Researcher: The target is a radical SAM core domain-containing protein, with the sequence MNSSTDYEIKFSGMVKDFFGKIFTRNILNLSNSLHLFRTWMSQRRAVAIREKWLREGVQSPPFMIISITAKCNLACKGCYSHAQHRSRETEMSAEKLRSVIGEAGELGTSVILIAGGEPLVRPEIMDITAGFPEIVFPMFTNGLLLNDALIGRMKKQKNLVPIVSLEGGMIETDSRRGGGVFANVLRVMDKLASGNVLYGTSVTVTRENFDTVTSGEFIGSLLGKKCGVFIYVEYVPVREGTDHLTLTEEQKIELRRLLDEWGRKHRAQFIGFPGDEEIFGGCLASGRGFVHISPEGRLEPCPFAPYSDTDVNQMSLRSALASDFLRKIRENHHLLKETRGGCALWENRQWVASLMK

The starting design is a 76-residue minibinder: SIEEMVEEQIEKAKDKTLDELVQLTLALFFSYPSKKVDDFMVAAYEKYEATDFSDEEKKEYAKNTLRTLMKIVLKQ

Computed backbone of the complex, before any changes:
Amino acid sequence: MNSSTDYEIKFSGMVKDFFGKIFTRNILNLSNSLHLFRTWMSQRRAVAIREKWLREGVQSPPFMIISITAKCNLACKGCYSHAQHRSRETEMSAEKLRSVIGEAGELGTSVILIAGGEPLVRPEIMDITAGFPEIVFPMFTNGLLLNDALIGRMKKQKNLVPIVSLEGGMIETDSRRGGGVFANVLRVMDKLASGNVLYGTSVTVTRENFDTVTSGEFIGSLLGKKCGVFIYVEYVPVREGTDHLTLTEEQKIELRRLLDEWGRKHRAQFIGFPGDEEIFGGCLASGRGFVHISPEGRLEPCPFAPYSDTDVNQMSLRSALASDFLRKIRENHHLLKETRGGCALWENRQWVASLMK
Amino acid sequence: SIEEMVEEQIEKAKDKTLDELVQLTLALFFSYPSKKVDDFMVAAYEKYEATDFSDEEKKEYAKNTLRTLMKIVLKQ
């Protein structure tokens, strides 16, 4: 079982390093610099909150993923949300979302990734997240619903960080997401850059797009648009018949090397999932470093493991985090610890499913 | 001396705006990490937020914050 103190030291160090990098990009923009300092302060305070809870026997995660909807304005090829057959009719209410985020903050969760299908089909998430300035909300979005009004709000509400999805260039992006998507995403990025809004991009990395999305041209183009965060998510073959899209072992090793090299070379943050979990001794799912809340309110180990024995509509978040199912996964962390860059939870999915029985 | 060096730098900063003083302070904060620097900046920020300073008082507070931070950094 990994020490929570070791995790907190490494997480806090990564947070301060990230903020230093982003500060150097914004030294001529006082409002962004002050926001970065205030955010660093909130992250530091959150460490103390989590340490207090740990002394009381509650292991609260610093990071949480909330999928607020299964609905989406696109029908992308290879979308794992669709492959998991999640209901599009059952969602946590806005009031429940606000309550759950508030409970997370009280437990010392300080970064909440907003995901789903497309979060902006529920635009009230902007108002909800505005109520928690102490929490950073990266939001995975396809970008197509980001209009001038929402971008204007993001200039003032700096705790919401849009992470706009790409698959590569026009061919890679449009073949997967639909015609015109790439051009529209680039226009959105230009508007975010012009507004001095911190934003990032996410890439689902497959065997097919690896060379494109790891090229100097791809990275350089987006750095030129002031992209501050790059999140590379390795393809997980939740959809039957797609194992051929997973990265080779050589590609996984090369990706990790490149992300580390780019992080030292450029004034932007480069994040690999699941690759960066190796810094923490392996998979961080199941409350070891993060949990996932489904659109329906189920507390799950990870977005790729749609299993749960708890429901935040029926109990407090604190009670849900005490889940026997999640505890069993954490207690058997040695099965998830020494991955070769792939998703250990997915590789052990039959065992994970068996814990529900 | 450290004190003389710091006062010379503060004198050079006398015509800077509040915004410029804050940026210099943050540059030092991010450039010279330590527990002492972190603890000082947290306390300085919390006092600033808890106090209803006039515009003139804000600028004086920013200069005093920068002065003290420079002393902390140079003594490490």

How does it sit?

Modeller: All structures and binding effects here are a model's predictions, not measurements. The binder's second and third helices lie against a largely helical patch of the target. Binder Leu26, Phe29 and Phe30 cover a hydrophobic surface around target Phe23, Phe37 and Trp40, with binder Val42 and Tyr45 alongside. Binder Asp38 and Asp39 form salt bridges with target Lys16 and Arg44, respectively.

Researcher: Do alanine in place of Val22, histidine in place of Phe30 and serine in place of Asp39 leave the binder's affinity intact?

Modeller: No, predicted affinity drops sharply, and the mutant has no reliable pose. Binder Phe30 normally rests on target Phe19, Gly20 and Phe23, which may suit polar histidine poorly. The other replacements shrink a contact with target Leu30 and remove the charge facing target Arg44, so the cause is uncertain.

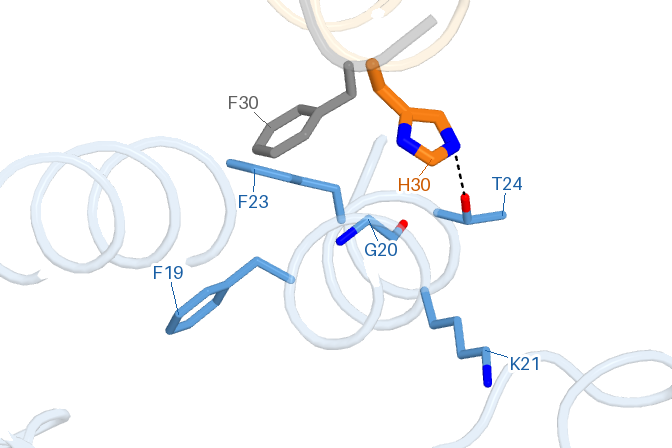
Histidine (orange, new) in place of Phe30 (gray, old), near target Phe19, Gly20 and Phe23 (blue). Only one of the repeated predictions is pictured each time, with dashes for its possible hydrogen bonds; only those that persist from model to model count as bonds in the text.

Researcher: Could leucine in place of Asp19, asparagine in place of Asp38 and arginine in place of Glu46 give a tighter hold?

Modeller: No, the predicted hold is looser. Binder Leu19 adds contact with target Asn29, Arg46 grazes target Met41, and Glu49 pairs with target Arg38. But neutral Asn38 loses the bridge to target Lys16, and Ala27 leaves target Phe23. Those losses may outweigh the gains.

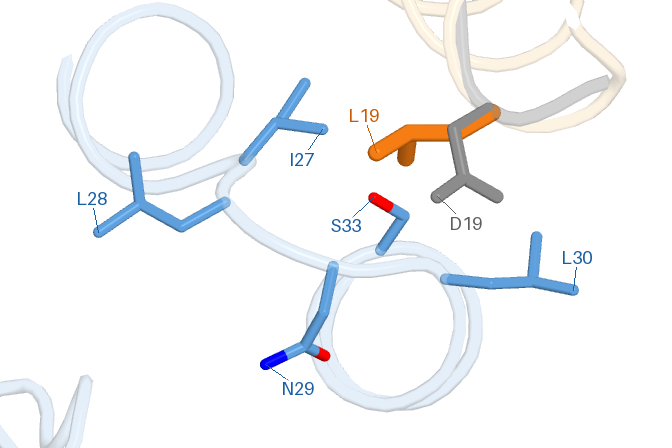
Leucine in place of Asp19 near target Asn29 and Leu30, with the old binder overlaid on the new pose.

Researcher: Estimate whether glutamate in place of Leu26, proline in place of Phe29 and glutamate in place of Asp39 improve, impair or maintain binding.

Modeller: They likely impair it severely, with no dependable pose predicted. Binder Leu26 and Phe29 both normally press on target Phe37. Glutamate would bring charge into that oily patch, while proline removes an aromatic ring and may kink the helix.

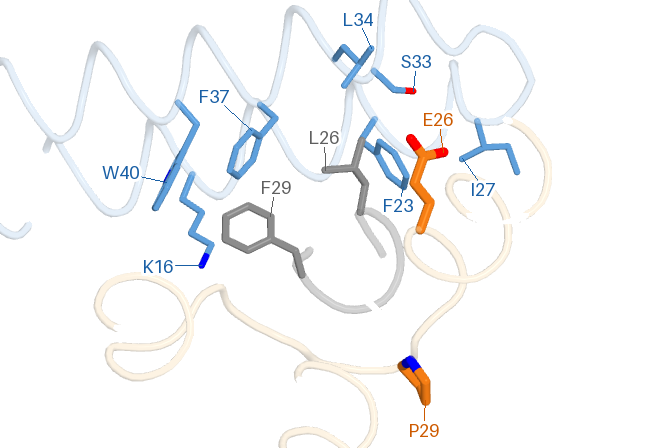
Glutamate in place of Leu26 and proline in place of Phe29, overlaid on the parent's pose near target Phe23, Phe37 and Trp40.

Researcher: Does affinity survive leucine in place of Phe30, glutamate in place of Asp39 and glutamine in place of Glu46?

Modeller: No, computed affinity falls steeply, and the placement becomes uncertain. Binder Glu46 has no steady contact to lose. Leucine may not match phenylalanine's broad face against target Phe19 and Phe23, or the longer glutamate may meet target Arg44 awkwardly.

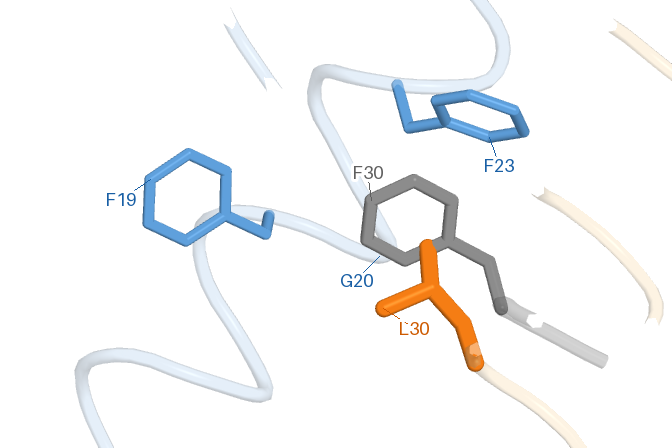
Leucine in place of Phe30, beside target Phe19, Gly20 and Phe23.

Researcher: Could isoleucine in place of Met41 and glutamine in place of Tyr45 tighten the hold?

Modeller: No, it is predicted to loosen. Binder Ile41 still meets target Phe37. Gln45 keeps target Phe37 and Met41 but loses tyrosine's packing and hydrogen bond with target Arg38, a plausible cost. Binder Phe30 also slips off target Gly20.

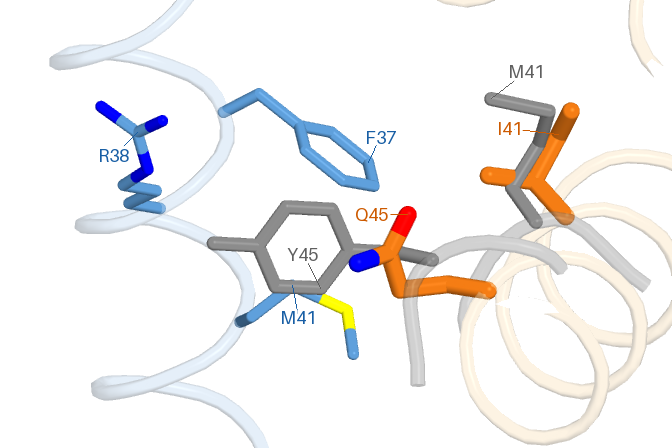
Glutamine in place of Tyr45 and isoleucine in place of Met41, with target Phe37, Arg38 and Met41.

Researcher: What is your estimate for isoleucine in place of Val22, tryptophan in place of Asp39 and leucine in place of Tyr45?

Modeller: Predicted binding is badly impaired, without a trustworthy pose. Tryptophan cannot form a salt bridge with target Arg44, and leucine lacks a hydroxyl to offer target Arg38. Extra bulk beside target Leu30 could also contribute.

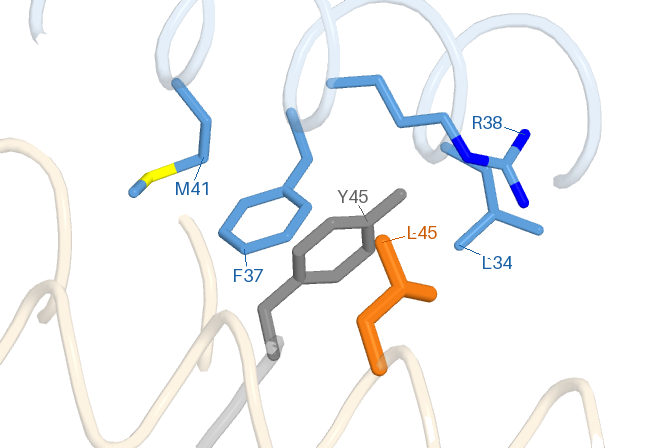
Leucine in place of Tyr45, near target Phe37, Arg38 and Met41.

Researcher: Is affinity intact with serine in place of Gln23, isoleucine in place of Phe29 and proline in place of Phe30?

Modeller: No, expected affinity plunges, and no clear pose emerges. Two rings vanish from the target's aromatic patch, and proline probably distorts the helix. Serine may also be too short for binder Gln23's hydrogen bonds to target Ser33 and the Ile27 backbone.

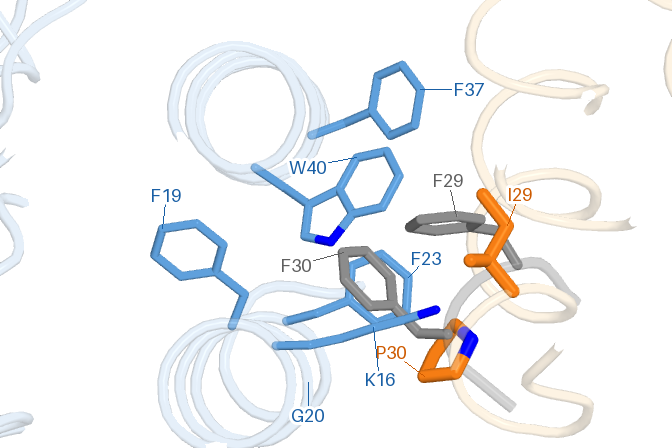
Proline in place of Phe30 and isoleucine in place of Phe29, overlaid on the parent's pose near target Phe19, Phe23 and Trp40.

Researcher: Could phenylalanine in place of Asp19 and isoleucine in place of Pro33 strengthen the hold?

Modeller: No, the modelled hold is far looser and the pose unresolved. Binder Asp19 lies against target Leu30, and Pro33 only brushes target Lys16, so contacts explain little. Perhaps the ring crowds the edge, or proline helps shape the binder's loop.

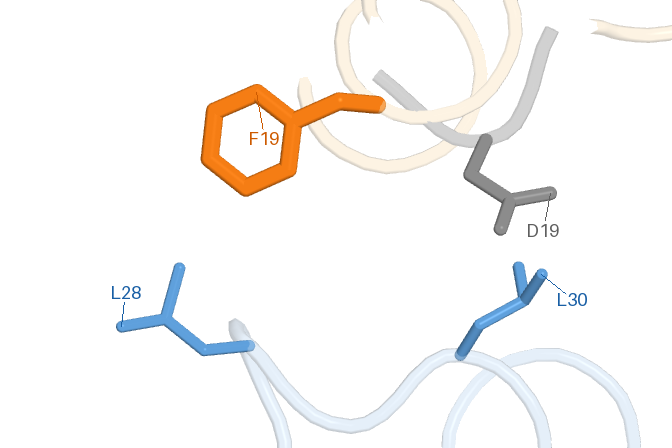
Phenylalanine in place of Asp19, near target Leu28 and Leu30.

Researcher: Estimate the effect of tryptophan in place of Gln23, tyrosine in place of Pro33 and threonine in place of Asp39.

Modeller: They likely impair binding. Binder Trp23 trades glutamine's contacts for packing and a backbone hydrogen bond with target Phe23. Tyr33 reaches target Trp40, but binder Asp38 and Val42 lose it. Thr39 makes no steady contact, and Asp38 switches from target Lys16 to Arg44, leaving one of the two bridges, which may explain the decline.

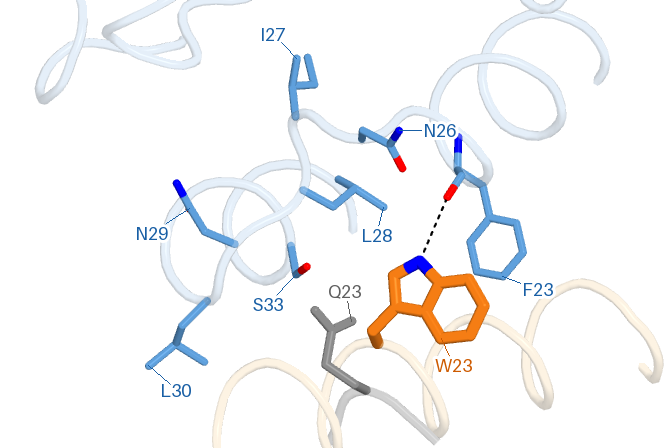
Tryptophan in place of Gln23, near target Phe23, Ile27, Leu30 and Ser33.

Researcher: Do alanine in place of Leu26 and asparagine in place of Asp38 preserve affinity?

Modeller: No, predicted affinity drops greatly, with no settled pose. Alanine probably leaves a hollow against target Phe23, Ser33 and Phe37, while asparagine removes the charge paired with target Lys16.

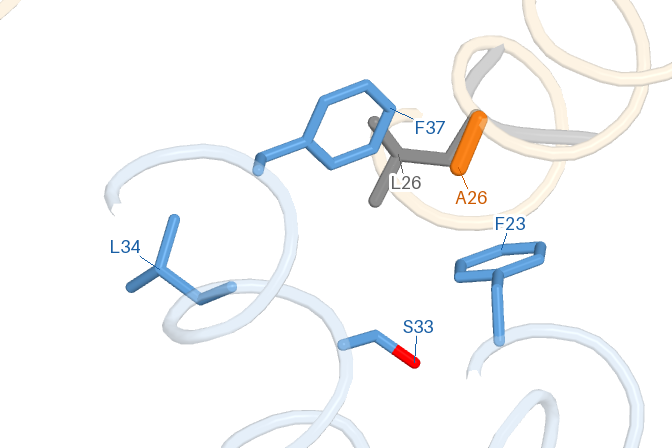
Alanine in place of Leu26, facing target Phe23, Ser33 and Phe37.

Researcher: Could alanine in place of Val42 and glutamate in place of Ala50 give a firmer grip?

Modeller: Yes, the predicted grip is tighter. Binder Ala42 keeps valine's contacts with target Trp40, Met41 and Arg44. Glu50 makes no steady contact, but neighbouring Glu49 gains a salt bridge with target Arg45. The smaller side chain may let the helix settle closer, though neither replacement is tested alone. This mutant becomes the parent sequence.

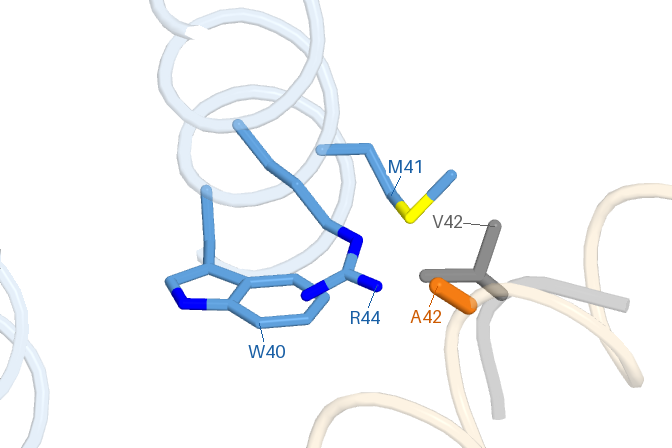
Alanine in place of Val42, against target Trp40, Met41 and Arg44.

Researcher: What do you expect from isoleucine in place of Thr25, tyrosine in place of Ala27 and arginine in place of Lys59?

Modeller: They likely improve binding. Binder Tyr27 keeps alanine's contact with target Phe23 and extends to target Ile27, plausibly covering more hydrophobic surface. Ile25 and Arg59 have no steady target contact, but could help indirectly. All three join the parent sequence.

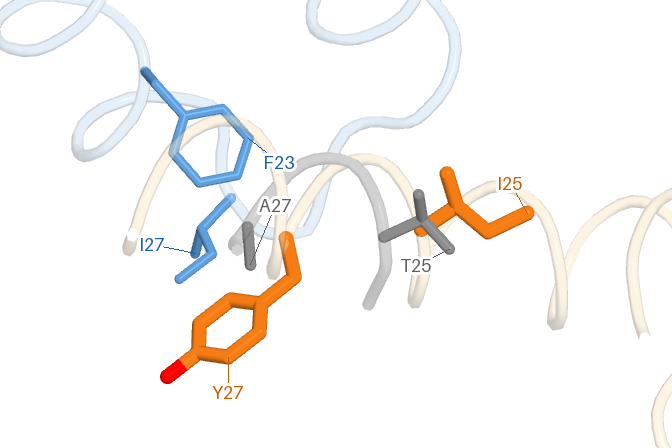
Tyrosine in place of Ala27 and isoleucine in place of Thr25, with target Phe23 and Ile27.

Researcher: Does affinity hold with phenylalanine in place of Asp19, glutamate in place of Phe30 and valine in place of Pro33?

Modeller: No, computed affinity falls heavily, and the pose is indeterminate. Binder Phe30 now nestles among target Phe23, Leu36 and Phe37, where burying a charge should be costly. However, changing positions 19 and 33 also fared badly without it.

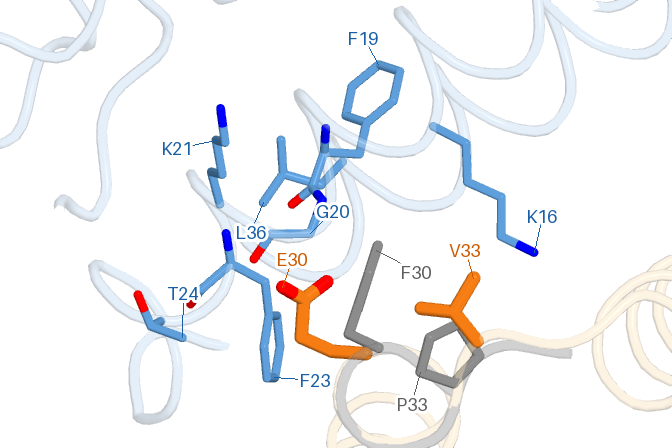
Glutamate in place of Phe30 and valine in place of Pro33, overlaid on the parent's pose near target Lys16, Phe23 and Leu36.

Researcher: Could methionine in place of Phe30, threonine in place of Ser34 and alanine in place of Glu46 tighten the hold?

Modeller: No, a much looser hold is predicted. The pose shifts, with binder Met30 meeting target Phe19 and Trp40 instead of phenylalanine's partners. Thr34 grazes target Arg44, and Ala46 loses faint contacts with target Met41 and Arg45. Despite some new packing along the second helix, binder Asp38 loses target Lys16 and Trp40. A rigid ring may anchor the pose better than flexible methionine.

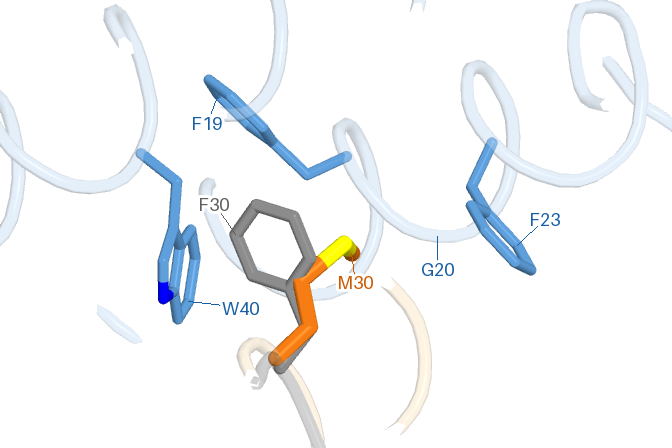
Methionine in place of Phe30 near target Phe19, Phe23 and Trp40, with the old binder overlaid on the new pose.

Researcher: Estimate the effect of histidine in place of Tyr27 and phenylalanine in place of Asp39.

Modeller: They likely impair binding greatly. Binder His27 only skims target Phe23 and no longer reaches target Ile27, while Phe39 exchanges the salt bridge for a glancing touch on target Arg44. Both losses may matter.

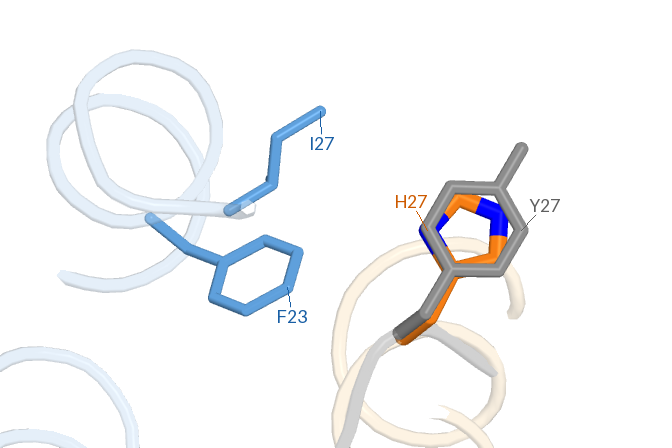
Histidine in place of Tyr27, beside target Phe23 and Ile27.

Researcher: Which design is best overall?

Modeller: The parent sequence carrying Ile25, Tyr27, Ala42, Glu50 and Arg59, predicted to bind far better than the start, with a confidently modelled interface: SIEEMVEEQIEKAKDKTLDELVQLILYLFFSYPSKKVDDFMAAAYEKYEETDFSDEEKREYAKNTLRTLMKIVLKQ

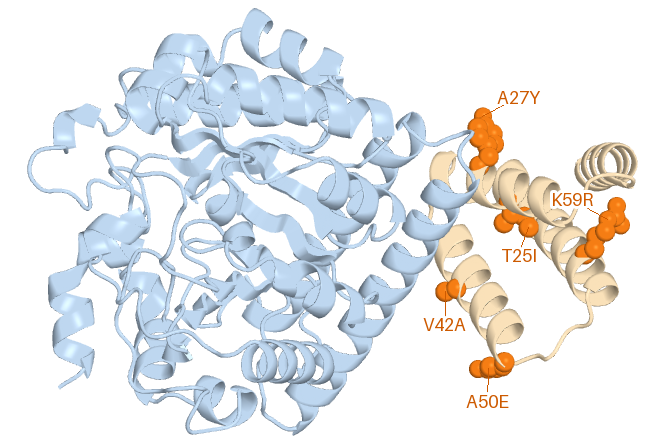
The final complex, with the target pale blue, the binder pale orange and side chains that differ from the start as orange spheres.

Researcher: What does this target want from a binder?

Modeller: The predictions favor hydrophobic cover for target Phe23, Ile27, Phe37 and Trp40, supplied by binder Leu26, Tyr27, Phe29 and Phe30. On the binder's third helix, they favor a small residue at 42, tyrosine at 45 hydrogen bonding to target Arg38, and acidic Asp38, Asp39 and Glu49 opposite target Lys16, Arg44 and Arg45. Because replacements come in groups, individual roles remain inferences. Still, the predictions argue against charge or proline in the hydrophobic centre, shrinking Leu26, replacing Phe30 or Pro33, and giving up either of those aspartates.